Target, the flagellar assembly factor FliW from Eubacteriales: MKIVFEKGLPGFENHKNFEISEIEENPKFKVVNSMDDKSVGFIAVSPFDIKKDYEIKLDADTINLLKIDKPEDVLLLNLVTLGKKLENSTVNLKAPLVMSVKNKLGVQLILQDDKYDIKEPLIGCGKDVSNF

Starting nanobody, numbered sequentially rather than by an antibody scheme: DVQLVESGGGVVQPGGSLRLSCVASGYTFDLNFTGWYRQAPGKEREKVAHIIVEDLISYADSAKGRFTISRDESKNTVYLQMNSLRPEDTAAYYCRAYRNSVFLFYWGQGTLVTVSS

Predicted starting complex, target first:
């Protein structure tokens, strides 16, 4: 799936065209790969695989930027930092990638409340790795 | 910058074994995601095996039961042990790695494996 981040991503503002794919045999992991420089990429997951009640509020500027008509047109991904094992790996729930699947547009938001962490464990205590 | 160098390819008879190595060089360096891929003549590059993290390892169906991926952190080396080789395993084999700290994927230049009688 190809997505345009018109404002780029923080630290990669010159990279606007991205391709999102699944990691084969581990499809809960996504790769967000720059089409402008194929060596640049990010590993991501759905936040709903981490917290089922994950919720963000989109402001009018974001809705207009992405041309969102309906909530179901929104796809969320959150960037993963891989550790040595899954139990050492984290996900940044405070800075989701917000995308319109219909319009192929995306932006990374920085959530302003303190509800979510930038280093949320990828797996909870006592949960097994089979979920990935 | 990081460079991946594969070795251990060669010519082997069907049923034989080879062990491929991929050494990461350039810096003292932790590999987060590592994998082996292959490309046969006239075909697209395909996954053989990968280590996402130490406790999440996956194999393509064609490799299951015959190939084993492993990693030696002390040597910055990723291995592919290939057993019970078949003519259809003939391909160039490529190492791939990812570094979280710089958000970069790397490819090696490949090592050739030929399985023929």
């Amino acid at each position: 799936m190809k997505i345009v981040f018109e404002k780029g991503l923080p630290g990669f503002e010159n990279h606007k065209n991205f391709e999102i794919s699944e990691i084969e045999e581990n499809p809960k992991f996504k790769v967000v790969n720059s089409m402008d420089d194929k060596s640049v990429g990010f590993i991501a997951v759905s936040p709903f695989d981490i917290k089922k009640d994950y919720e963000i509020k989109l402001d009018a500027d974001t809705i207009n930027l992405l041309k969102i008509d309906k909530p179901e047109d929104v796809l969320l991904l959150n960037l993963v930092t891989l550790g040595k094992k899954l139990e050492n790996s984290t996900v940044n729930l405070k800075a989701p990638l917000v995308m319109s699947v219909k319009n192929k547009l995306g932006v990374q938001l920085i959530l302003q409340d303190d509800k979510y962490d930038i280093k949320e464990p990828l797996i909870g205590c006592g949960k097994d790795v089979s979920n990935f | 910058d990081v460079q991946l160098v594969e070795s251990g390819g060669g010519v082997v008879q069907p049923g034989g074994s080879l062990r491929l190595s991929c050494v990461a060089s350039g810096y003292t360096f932790d590999l987060n995601f590592t994998g082996w891929y292959r490309q046969a003549p006239g075909k697209e590059r395909e996954k053989v095996a990968h280590i996402i993290v130490e406790d999440l390892i996956s194999y393509a169906d064609s490799a299951k039961g015959r190939f084993t991926i492993s990693r030696d952190e002390s040597k910055n080396t990723v291995y592919l042990q290939m057993n019970s080789l078949r003519p259809e395993d003939t391909a160039a084999y490529y190492c791939r790695a990812y570094r979280n700290s710089v958000f970069l994927f790397y490819w090696g230049q490949g090592t050739l494996v030929t399985v023929s009688s």

All structures and outcomes here are computed predictions, and none has been checked by experiment.

## Mutant 1: V53→L

In the binder's CDR2, V53 rests against target L82, K85 and L86. What does the slightly larger V53→L do?

Prediction: Binding is much weaker, so the starting design remains the incumbent. Leucine keeps those partners and adds target K84, but binder H50, I52 and E54 each lose a contact. The extra bulk probably displaces the loop.

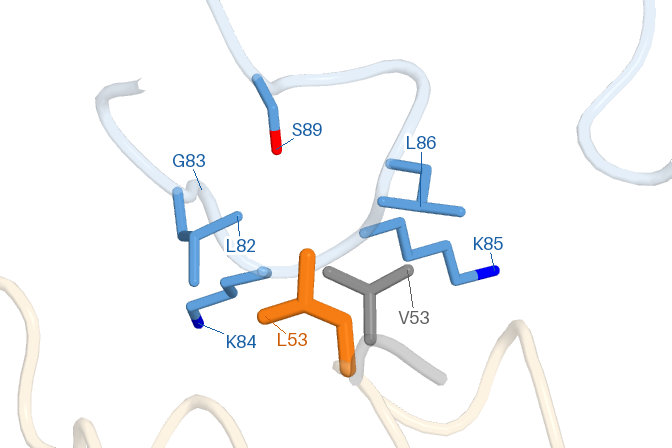
V53→L beside target L82, K84, K85 and L86, with the old side chain gray, the new one orange and target residues blue. Throughout, dashed lines are the polar contacts of just the one model drawn; the text counts only contacts that most of the models share.

## Mutant 2: F103→G

Binder F103, in CDR3, lies against target F12 and F42 and forms a backbone hydrogen bond with G41. How does F103→G fare?

Prediction: A large predicted loss follows. The backbone bond survives, but both phenylalanine contacts vanish, suggesting that this patch needs a side chain to cover it.

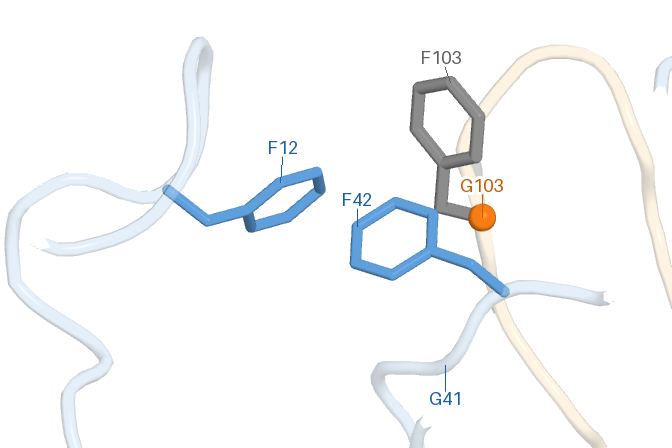
F103→G with target F12, G41 and F42.

## Mutant 3: D55→S

D55 in CDR2 touches target K85 and L86 and hydrogen-bonds to the L86 backbone. What follows from D55→S?

Prediction: The predicted effect is negative. Serine retains only the L86 packing, and binder I52, E54 and L56 also lose contacts. Aspartate's hydrogen bond may help hold the whole loop in place.

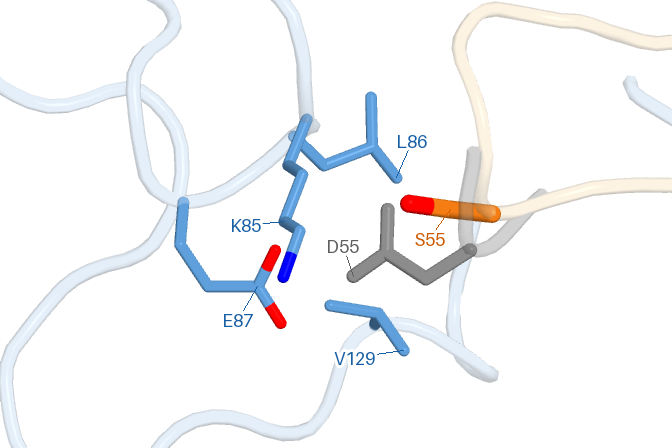
D55→S near target K85 and L86.

## Mutant 4: N100→Q

N100 in CDR3 meets target T81 and L82, with a hydrogen bond to the L82 backbone. What happens when N100→Q adds one methylene?

Prediction: Predicted binding is stronger, and this mutant becomes the incumbent. Glutamine makes the same contacts, while binder F33 now reaches target I43. The longer arm may let the amide bond with less strain, though the contacts alone do not establish why it helps.

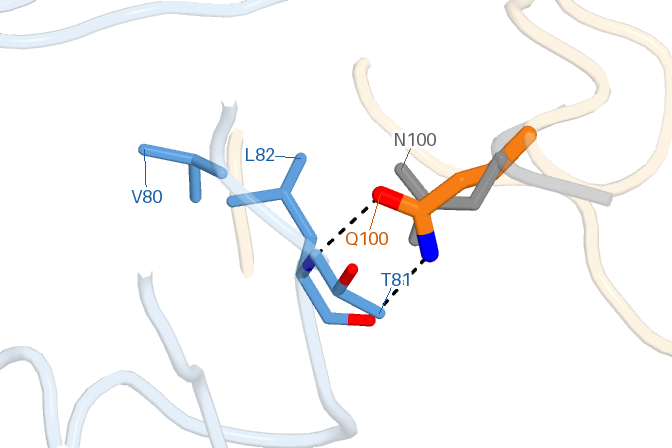
N100→Q alongside target V80, T81 and L82.

## Mutant 5: V53→Y

Binder V53 still sits against target L82, K85 and L86. How does an aromatic ring, V53→Y, affect the complex?

Prediction: It is predicted to destabilize the complex severely. Tyrosine hydrogen-bonds to the target G83 backbone and touches K84 through L86, but leaves L82. Binder N32, K47 and I52 lose contacts, and binder D61 approaches the like-charged target E24. As with leucine, a larger residue seems to shift the binder.

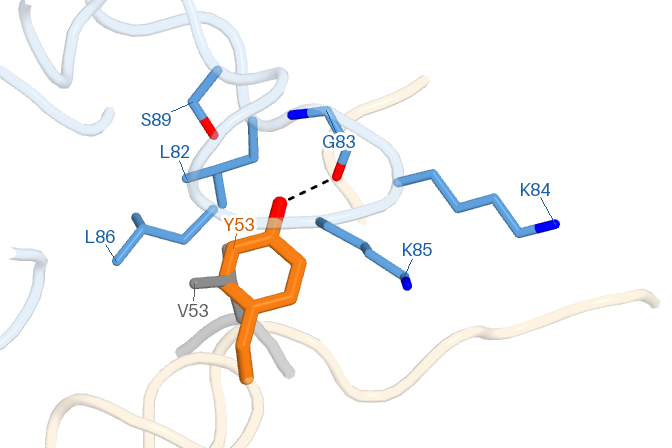
V53→Y with target L82 through L86.

## Mutant 6: F105→L

F105 in CDR3 covers target V31 and G41 while its backbone pairs with S39. What is the effect of F105→L?

Prediction: Predicted binding is far weaker. Leucine holds on to G41 and the backbone bond but no longer reaches V31. Hydrophobicity alone is apparently insufficient, and a broad, flat ring may fit better over the exposed glycine.

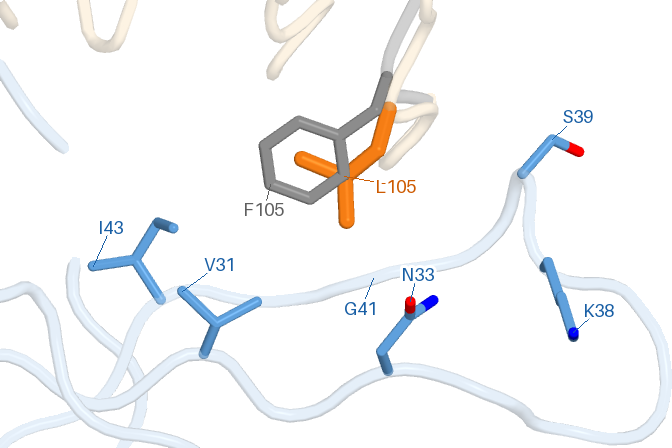
F105→L near target V31, S39 and G41.

## Mutant 7: F105→N

What if the same binder ring, lying on target V31 and G41, gives way to a polar amide through F105→N?

Prediction: The predicted effect is strongly negative. Asparagine keeps the backbone pairing and adds a hydrogen bond to the target S39 backbone, but packs against neither V31 nor G41. One extra bond seems a poor exchange for the buried ring.

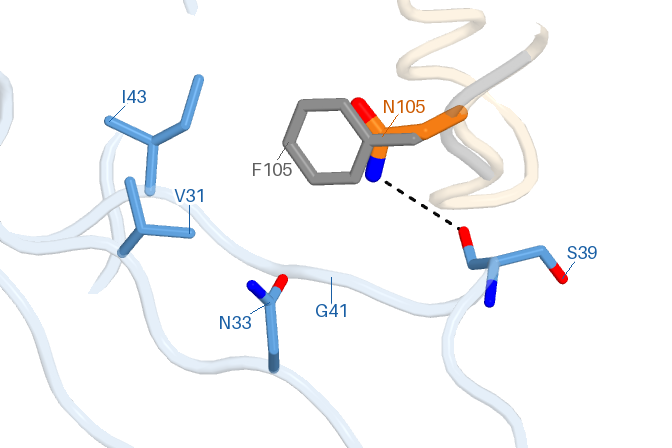
F105→N with target V31, S39 and G41.

## Mutant 8: Y59→N

Y59 in CDR2 only grazes target E25. Does Y59→N matter?

Prediction: Predicted binding is essentially unchanged, and the incumbent stays. Asparagine is just as marginal to the interface, which probably explains the tolerance. Binder N32 and F33 pick up contacts without net benefit.

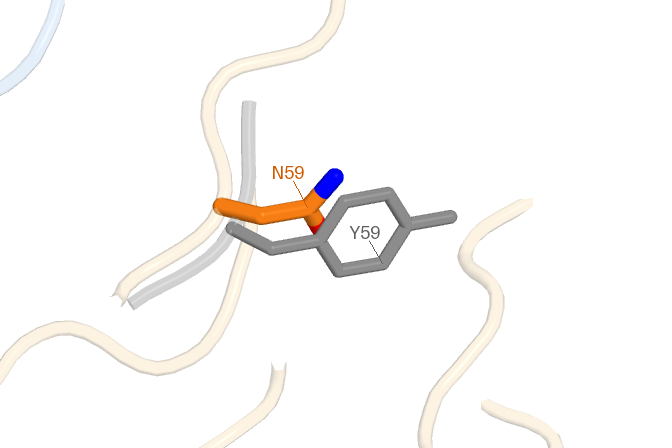
Y59→N, with no target residue near enough to be drawn.

## Mutant 9: F33→G

In CDR1, F33 leans on target I23 and I43. What comes of F33→G?

Prediction: The result is a large predicted loss. Glycine makes no lasting contact, and binder I52 parts from target L82. Removing the ring likely leaves a hydrophobic gap that new contacts at target E24 and E25 cannot offset.

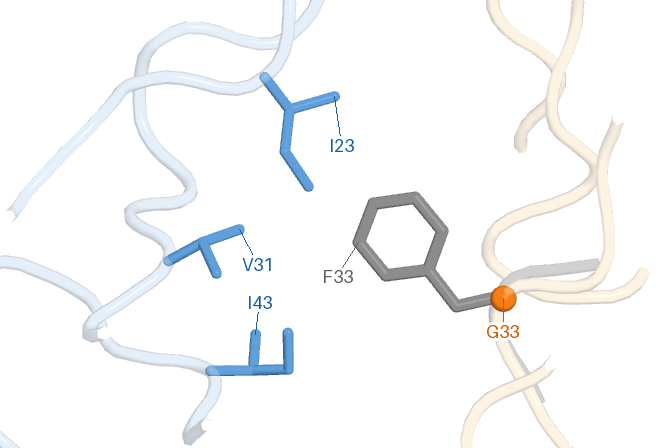
F33→G beside target I23, V31 and I43.

## Mutant 10: I52→L

In the incumbent, I52 of CDR2 touches target N26 and L82. How does its isomer perform in I52→L?

Prediction: The mutation is predicted to stabilize the complex, and it joins Q100 in a new incumbent. Leucine keeps L82 and trades N26 for F29. Moving the branch outward plausibly puts the side chain in more fully hydrophobic surroundings.

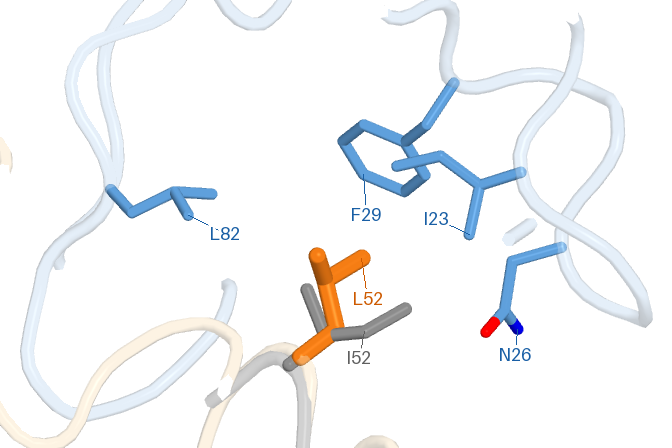
I52→L among target I23, N26, F29 and L82.

## Mutant 11: S58→E

S58 in CDR2 hydrogen-bonds to target N26. What does S58→E do?

Prediction: Predicted binding is weaker. The hydrogen bond disappears, and glutamate lies against target E25 instead. Losing a short polar link probably hurts, and pairing two acids may add to the cost.

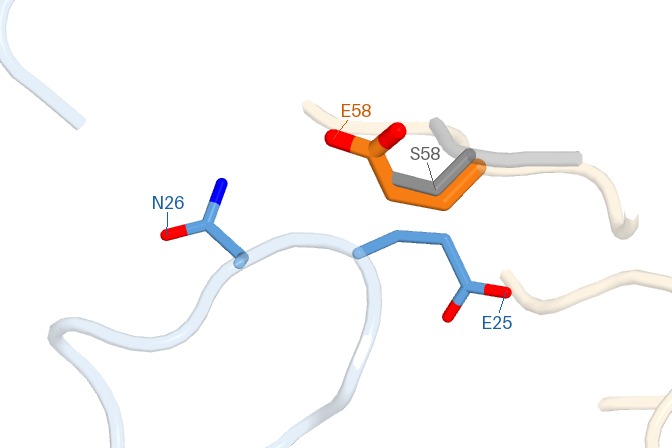
S58→E next to target E25 and N26.

## Mutant 12: V53→T

Binder V53 contacts target L82, K85 and L86. How does V53→T, similar in shape but more polar, compare?

Prediction: The predicted effect is neutral, so valine stays. Threonine retains only K85, while binder L52 gains target N26. Set beside leucine and tyrosine, this suggests that a compact, β-branched shape matters more here than hydrophobicity.

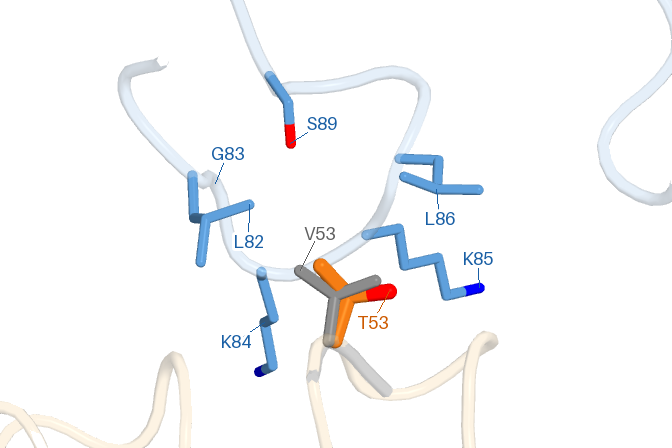
V53→T with target L82, K85 and L86.

## Mutant 13: Y98→M

Y98 in CDR3 packs against target G41 and I43 and hydrogen-bonds to the G41 backbone. What happens with Y98→M?

Prediction: The swap brings a predicted loss. Methionine touches only I43. With neither ring nor hydroxyl, it seems unable to engage G41, although the two features are not tested separately.

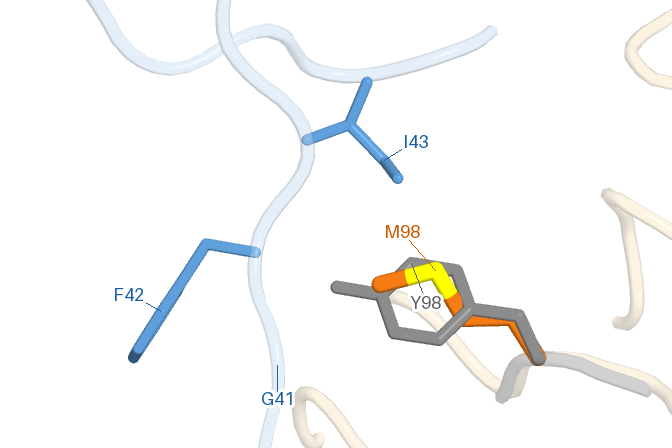
Y98→M beside target G41, F42 and I43.

## Mutant 14: F103→K

Binder F103 covers target F12 and F42 and pairs with the G41 backbone. What does a charged residue, F103→K, do here?

Prediction: Predicted binding stays about level, and the incumbent is retained. Lysine preserves all these contacts. Its long hydrocarbon stem can probably supply the packing that glycine lacks, so an aromatic ring appears optional.

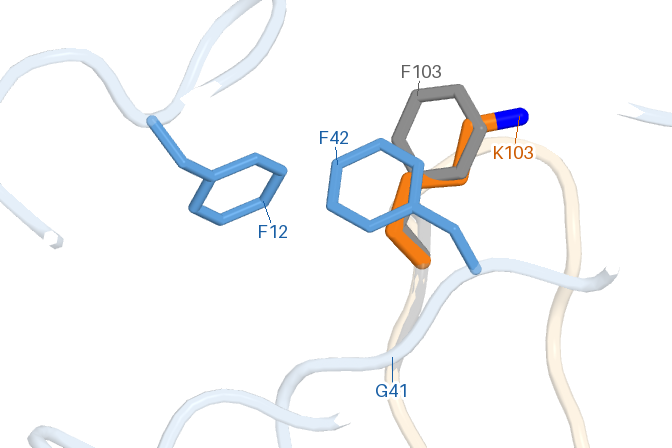
F103→K against target F12, G41 and F42.

## Mutant 15: L52→A

Binder L52 packs against target F29 and L82. What follows when L52→A shortens it?

Prediction: The mutation is predicted to destabilize the complex greatly. Alanine has no persistent target contact. Binder F33 picks up both F29 and L82, but this apparently cannot replace a side chain that fills the space directly.

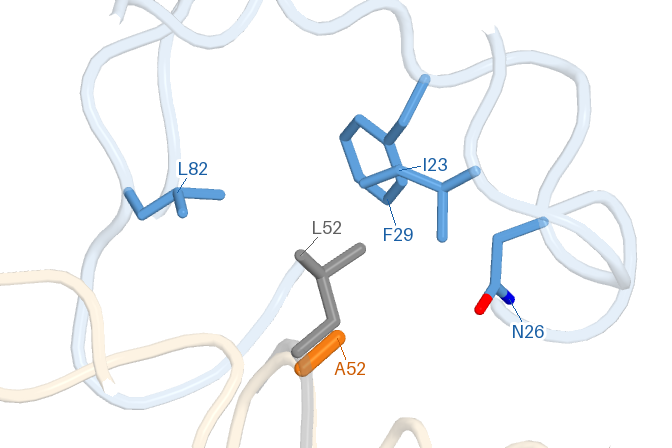
L52→A with target F29 and L82.

## Mutant 16: S58→M

Binder S58 offers target N26 a hydrogen bond. How does the longer, nonpolar S58→M fare?

Prediction: The predicted effect is negative. Methionine touches target I23, E25 and N26, yet neither it nor binder H50 hydrogen-bonds to N26, and binder K47 loses its salt bridge with target E25. Like glutamate, it seems too long for this polar network.

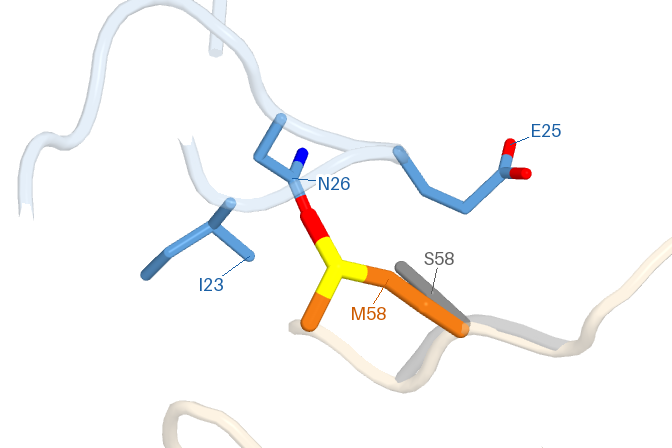
S58→M near target I23, E25 and N26.

## Mutant 17: E54→H

E54 in CDR2 engages target K84 through packing, a backbone hydrogen bond and a salt bridge. What is the outcome of E54→H?

Prediction: Binding is predicted to be weaker. Histidine keeps the packing and backbone bond and also touches K85, but the salt bridge is gone. Negative charge likely suits this pair of lysines better.

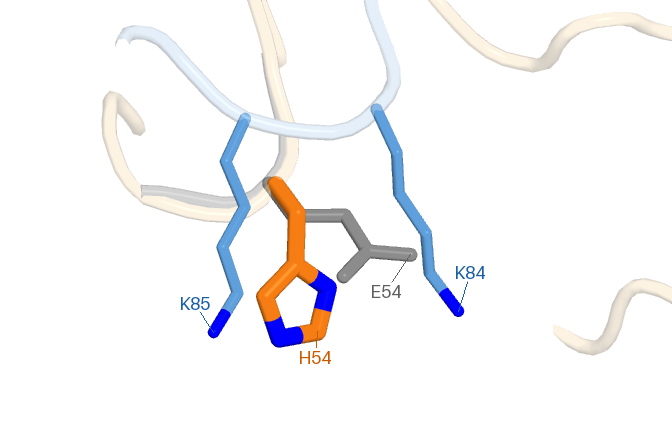
E54→H beside target K84 and K85.

## Mutant 18: F105→N

With L52 now in the incumbent, binder F105 still covers target V31 and G41. What does F105→N do in this setting?

Prediction: There is again a large predicted loss. Asparagine bonds to the target S39 backbone but gives up the packing, so the need for the ring appears unaffected by the change in CDR2.

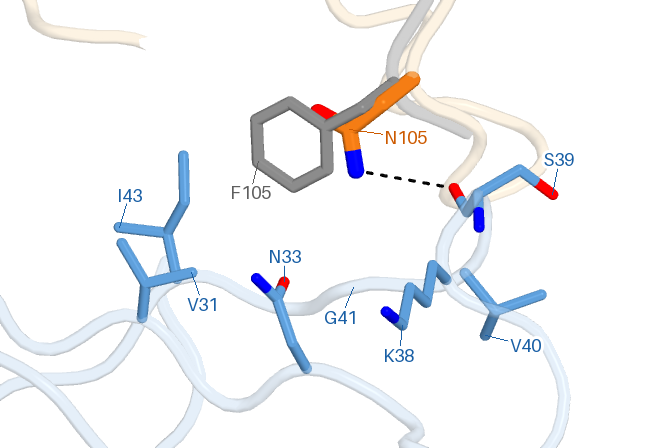
F105→N with target V31, S39, V40 and G41.

## What FliW wants from a binder

The best design carries N100→Q and I52→L. Its predicted binding is stronger than that of the starting nanobody, and its interface is modelled with confidence.

Final sequence: DVQLVESGGGVVQPGGSLRLSCVASGYTFDLNFTGWYRQAPGKEREKVAHILVEDLISYADSAKGRFTISRDESKNTVYLQMNSLRPEDTAAYYCRAYRQSVFLFYWGQGTLVTVSS

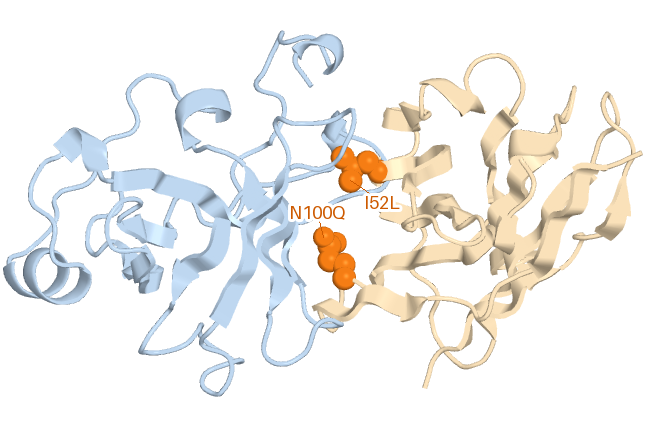
The final complex, with the target pale blue, the binder pale orange and the side chains that differ from the start as orange spheres.

The predictions favor well-fitted hydrophobic cover: binder F33 on target I23 and I43, L52 on F29 and L82, and F105 on V31 and G41. Binder position 103 needs enough side chain to reach target F12 and F42, and either phenylalanine or lysine serves. Position 53 prefers a compact valine or threonine, while 59 tolerates change.

They also favor specific polar partners: binder Y98, Q100 and D55 for the target backbone at G41, L82 and L86 respectively, a small S58 for target N26, and an acidic E54 for target K84.

The changes to avoid are stripping the side chains at binder positions 33, 52 or 103, replacing the rings at 98 or 105, enlarging 53 or 58, and giving up the acids at 54 or 55. In these models, extra contacts seldom pay for disturbing an existing fit.